Side-chain changes in a minibinder against a FlgD Ig-like domain-containing protein

The target is a FlgD Ig-like domain-containing protein from an unclassified bacterium, and the starting design is a 70-residue minibinder with three helices. Every structure and binding effect described here is a prediction, and nothing has been measured.

Target sequence: MMRTLSKWVILVSIVGLLGSGCKNPFKSEEPTKQRIRVLMNNEYLVDTGRYVAYWDGKNADGNYIAAGKYIVLLEAKDFNDQAYVTAEEGGKPGANNQQQVELGFYSRYALESPYPNPFKILSGVNIPFLVPQAGRVKISIYKD

Starting design: NLESAAMSPEERQVVRELRKEFRRLAAEAQRTGDFQEGKRQFERPVEEKMERYPEFREALEAMLSRVKVQ

In the starting model, binder helices 1 and 2 lie against a target loop running from Gly104 to Ser107. Binder Phe22, Leu25, Ala26, Phe35, Lys39 and Phe42 gather around target Phe105, while the binder's C-terminal tail forms backbone hydrogen bonds with the same loop. Binder Arg19 and Arg23 form salt bridges with target Asp47, and binder Arg66 forms one with target Glu102. The target's N-terminal segment, including Trp8, rests against helices 1 and 3.

Each candidate carries one mutation in the binder and is compared with the parent sequence, meaning the best design up to that point.

1. Arg19Phe is expected to leave affinity about the same. In helix 1, the arginine forms a salt bridge with target Asp47. Phenylalanine gives up the charge but still touches Asp47 and also reaches target Leu11 and Leu103, so nonpolar contact may make up for the lost ion pair. The parent sequence is kept.

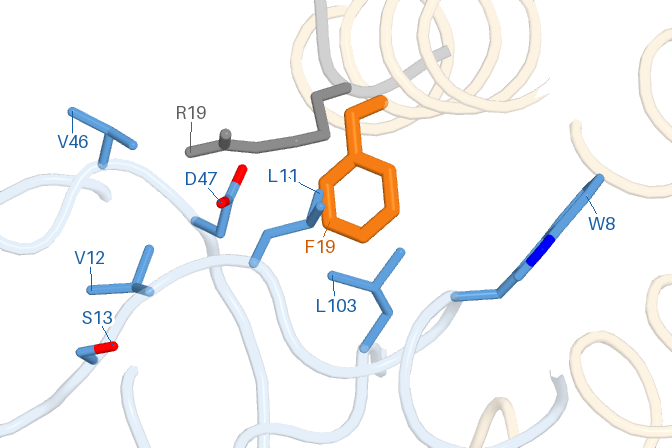
Arg19Phe near target Leu11, Asp47 and Leu103, with the old side chain in gray, the new one in orange and target residues in blue. Only one of the repeated predictions is pictured each time, with dashes for its possible hydrogen bonds; a bond that most other predictions lack is treated as absent in the text.

2. With Lys39Phe, affinity is expected to fall. The lysine, in helix 2, lies against target Phe105, which the hydrocarbon part of its side chain can cover. The candidate has no reliably modelled binding position, so its contacts are unknown, but a rigid ring may fit this space less well than a flexible chain. Lys39 stays.

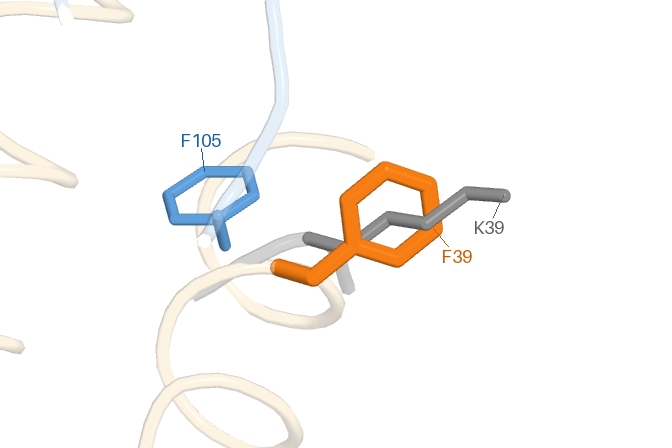
Lys39Phe beside target Phe105, with the candidate overlaid on the parent's pose.

3. Ala26Arg is expected to reduce affinity. The alanine's methyl group, on helix 1, nestles against target Thr48 and Phe105. With arginine, the binder cannot be placed with confidence. A long, charged side chain probably finds too little room here, and the mutation is dropped.

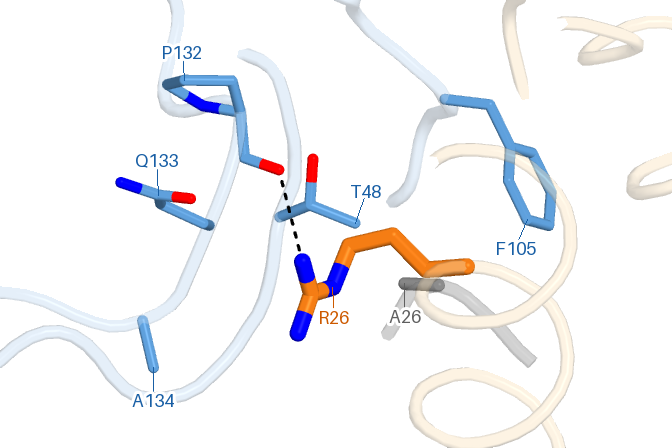
Ala26Arg among target Thr48, Phe105, Pro132 and Gln133.

4. Lower affinity is also expected from Met7Phe. The methionine sits in the loop before helix 1 and touches target Leu11. Phenylalanine is likewise hydrophobic, yet the modelled complex becomes uncertain. The ring may be less adaptable than methionine, although the contacts do not establish a cause. The parent sequence is unchanged.

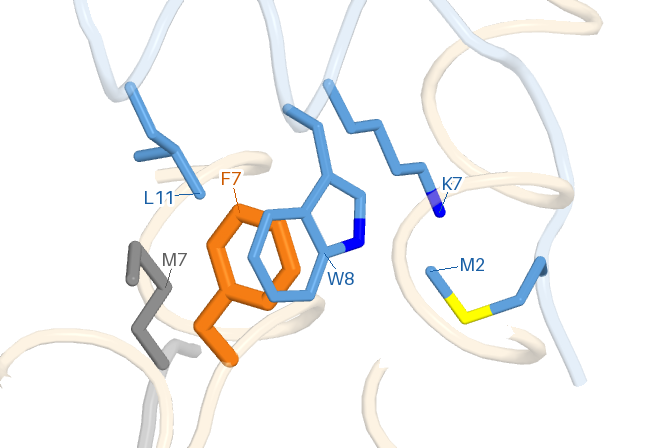
Met7Phe near target Trp8 and Leu11, with the candidate overlaid on the parent's pose.

5. Glu55Gln is expected to enhance affinity. Neither residue at this helix 3 position makes a persistent contact with the target, so the interface offers no direct explanation. Replacing a carboxylate with a neutral amide could act indirectly, through the binder's overall charge or its fold. This candidate becomes the parent sequence.

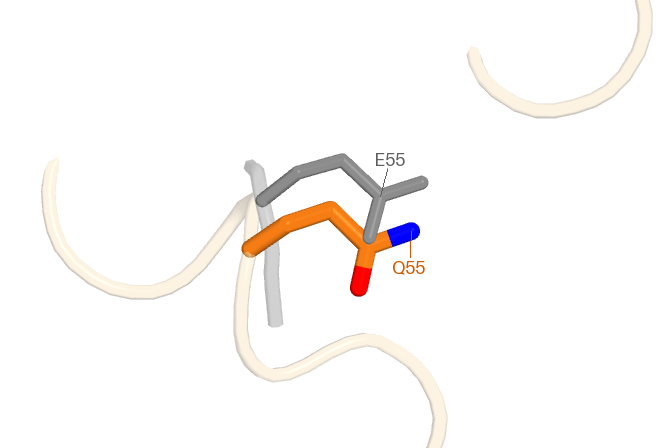
Glu55Gln, with no target residue close enough to be drawn.

6. Glu11Val is expected to reduce affinity sharply. In the parent sequence, this helix 1 glutamate forms a salt bridge with target Lys7 and leans against target Trp8. Valine is shorter and cannot form the ion pair, which may be why the candidate settles into no dependable arrangement with the target. Glu11 is retained.

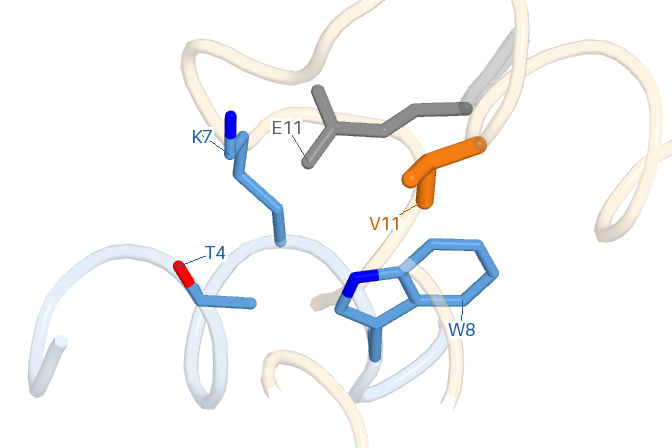
Glu11Val near target Lys7 and Trp8, with the candidate overlaid on the parent's pose.

7. A large gain in affinity is expected from Phe35Leu. Both side chains, projecting from helix 2, contact target Phe105, Tyr106 and Ser107. The differences appear elsewhere: binder Ala29 now meets target Phe105, and binder Gln70 gains a further hydrogen bond to target Ser107. The smaller leucine plausibly preserves the hydrophobic contact while letting the binder settle more closely around the loop. Leu35 joins Gln55 in the parent sequence.

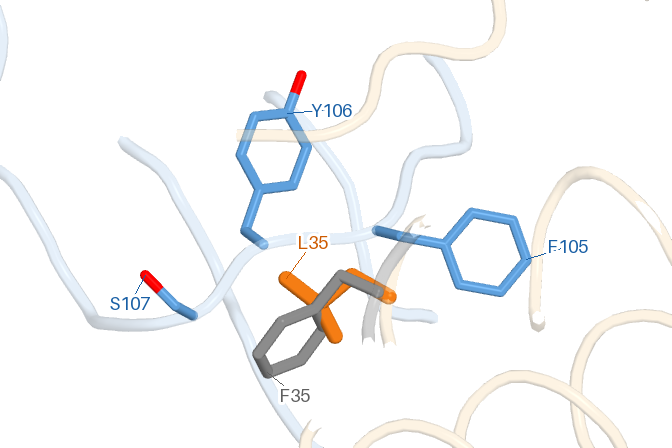
Phe35Leu against target Phe105, Tyr106 and Ser107.

8. For Asn1Ser, no appreciable change in affinity is expected. The asparagine at the binder's N terminus has no lasting partner on the target, and serine only grazes target Ser13. Exchanging small polar residues at a chain end probably alters little, and the mutation is not adopted.

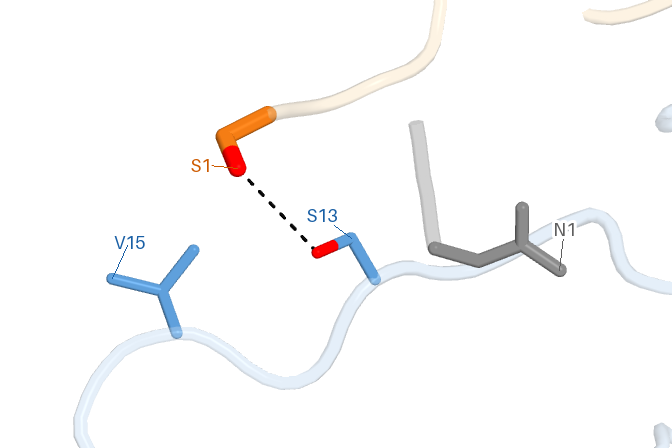
Asn1Ser near target Ser13 and Val15, with the parent overlaid on the candidate's pose.

9. Ala59Pro is expected to have little effect on affinity. Alanine in helix 3 touches target Trp8, and proline does the same. Proline often disrupts a helix because it lacks a backbone NH, but this position appears to tolerate it while keeping a compact nonpolar contact. The parent sequence retains alanine.

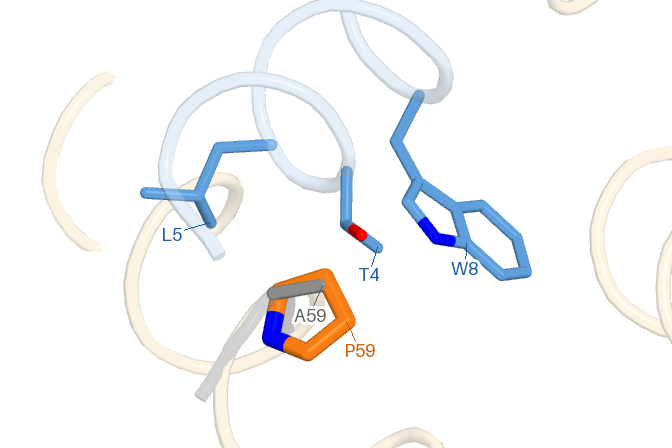
Ala59Pro near target Thr4, Leu5 and Trp8.

10. Affinity is expected to hold steady with Arg66Thr. The helix 3 arginine lies against target Glu102 and forms a salt bridge with it, whereas threonine keeps the contact without the charge pairing. That salt bridge seems to contribute little, as is common when charged groups can interact with water instead. Arg66 remains.

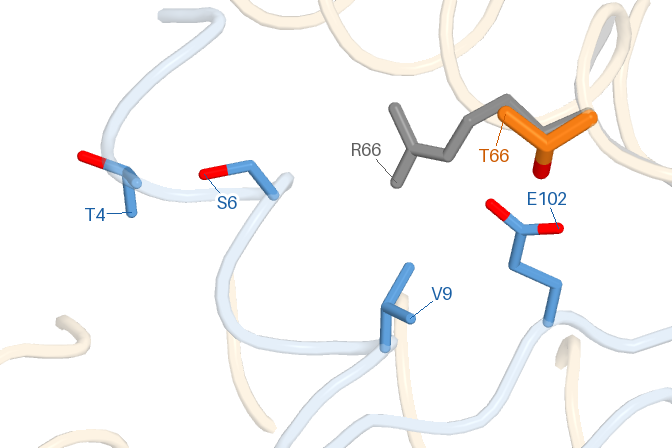
Arg66Thr near target Val9 and Glu102.

11. Glu11Ser is expected to reduce affinity greatly. It removes the helix 1 glutamate that pairs with target Lys7 and touches target Trp8, and the binder's placement again becomes unreliable. Polar serine and nonpolar valine thus fare alike, which suggests that glutamate's charge, its reach or both matter here. Both replacements also favor helices less than glutamate does. The candidate is set aside.

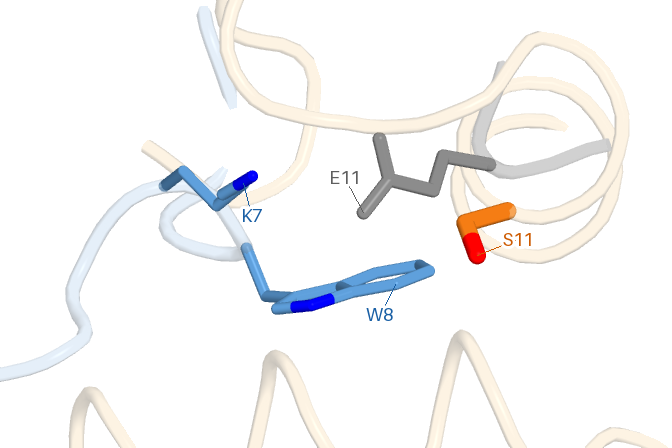
Glu11Ser near target Lys7 and Trp8, with the candidate overlaid on the parent's pose.

12. Arg19Asn is expected to lower affinity. In the current parent sequence, the arginine touches target Ile10 as well as forming its salt bridge with target Asp47. Asparagine loses both interactions and only brushes target Leu11 and Leu103. Since uncharged phenylalanine is tolerated here, the likely problem is that asparagine is too short to supply substitute contacts. Arginine is kept.

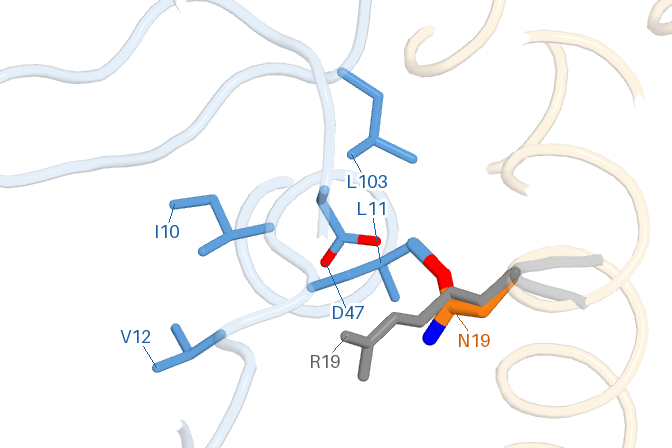
Arg19Asn near target Ile10, Leu11, Asp47 and Leu103.

13. Arg19His is expected to leave affinity essentially unchanged. Histidine preserves the contact with target Ile10 and replaces the salt bridge to target Asp47 with a hydrogen bond. Taken together, the candidates at this position suggest that the side chain must be large enough to reach Asp47 and the nearby nonpolar residues, but need not be charged. The parent sequence stands.

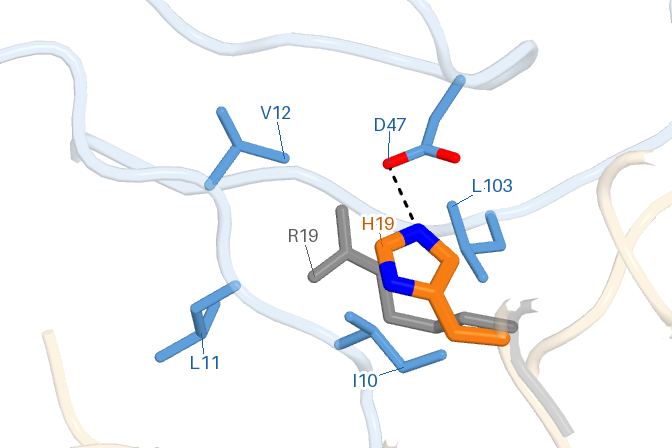
Arg19His near target Ile10, Asp47 and Leu103.

14. A steep loss of affinity is expected from Gly38Leu. The glycine in helix 2 makes only glancing contact with target Phe105, and leucine leaves the complex without a well-defined model. Such light contact might look like a gap to fill, but the absence of a side chain may be what gives the target's ring its room. Gly38 is preserved.

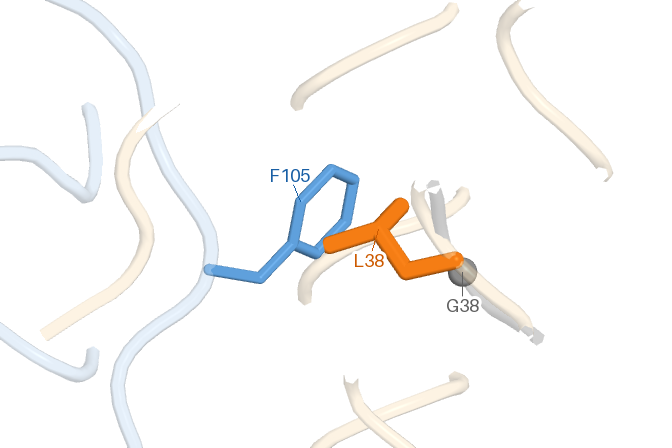
Gly38Leu beside target Phe105, with the candidate overlaid on the parent's pose.

15. With Phe22His, the binder is expected to show enhanced affinity. The helix 1 phenylalanine contacts target Thr48, Leu103, Gly104 and Phe105. Histidine still lies against Thr48, Leu103 and Phe105, and now forms a hydrogen bond with the backbone of Gly104. Binder Ala29 loses its contact with target Phe105, so that contact appears dispensable. The gain probably comes from a ring that both fills the site and satisfies a polar backbone group. His22 is carried into the parent sequence.

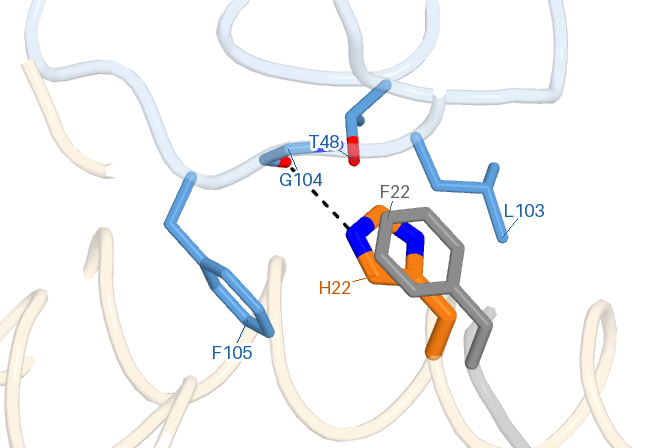
Phe22His among target Thr48, Leu103, Gly104 and Phe105.

16. Asn1Ser, applied to this newer parent sequence, is expected to be neutral for affinity. Neither asparagine nor serine engages the target consistently, in keeping with a chain end that plays little part in binding. Asn1 stays.

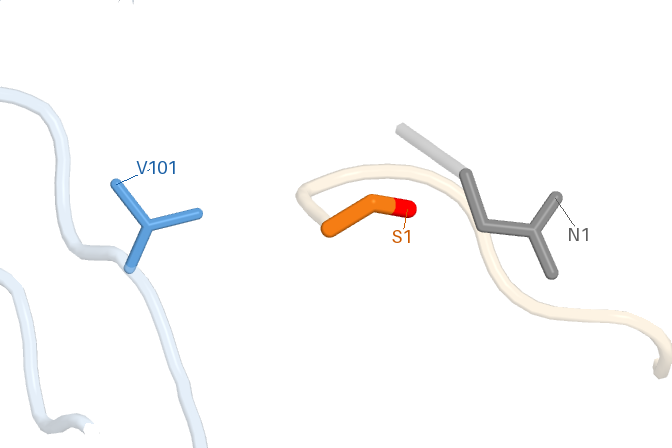
Asn1Ser near target Val101, with the parent overlaid on the candidate's pose.

The best design overall is candidate 15, which carries Phe22His + Phe35Leu + Glu55Gln. Its interface is modelled with confidence, and its affinity is expected to be much greater than that of the starting design.

Final design: NLESAAMSPEERQVVRELRKEHRRLAAEAQRTGDLQEGKRQFERPVEEKMERYPQFREALEAMLSRVKVQ

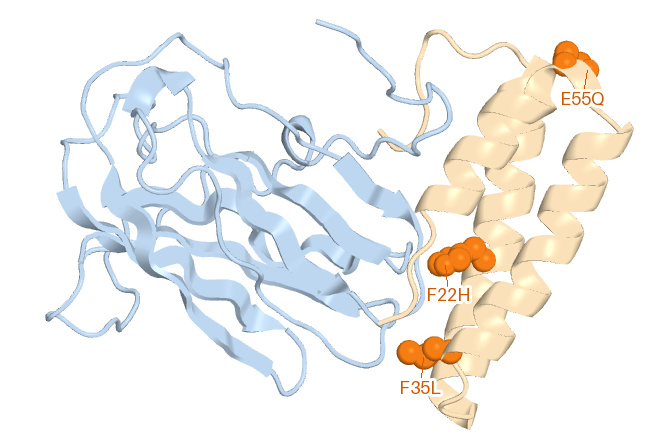
The whole final complex, with the target in pale blue, the binder in pale orange and the side chains of Phe22His + Phe35Leu + Glu55Gln as orange spheres.

The predictions favor a binder that encloses target Phe105 without crowding it. Binder His22, Leu25, Ala26, Leu35, Lys39, Phe42, Val67 and Val69 line this site. Position 22 benefits from a ring that can hydrogen-bond to the backbone of target Gly104, and position 35 from leucine in place of a larger aromatic. Positions 26 and 38 are best left small, and position 39 favors flexible lysine over phenylalanine. Hydrogen bonds from binder Gln30 and from the backbone of binder Lys68 and Gln70 secure the same target loop, although no candidate tests them.

Around this core, the models favor a side chain at binder position 19 large enough to reach target Asp47, while the charge at position 66 appears optional. Glutamine is preferred to glutamate at position 55, for reasons the contacts leave open. Binder Met7 and especially Glu11 are worth keeping, even though their contacts with the target's N-terminal segment do not persist in the final model. The changes to avoid, on these predictions, are added bulk beside target Phe105, a ring at binder position 7, and short side chains at binder positions 11 and 19.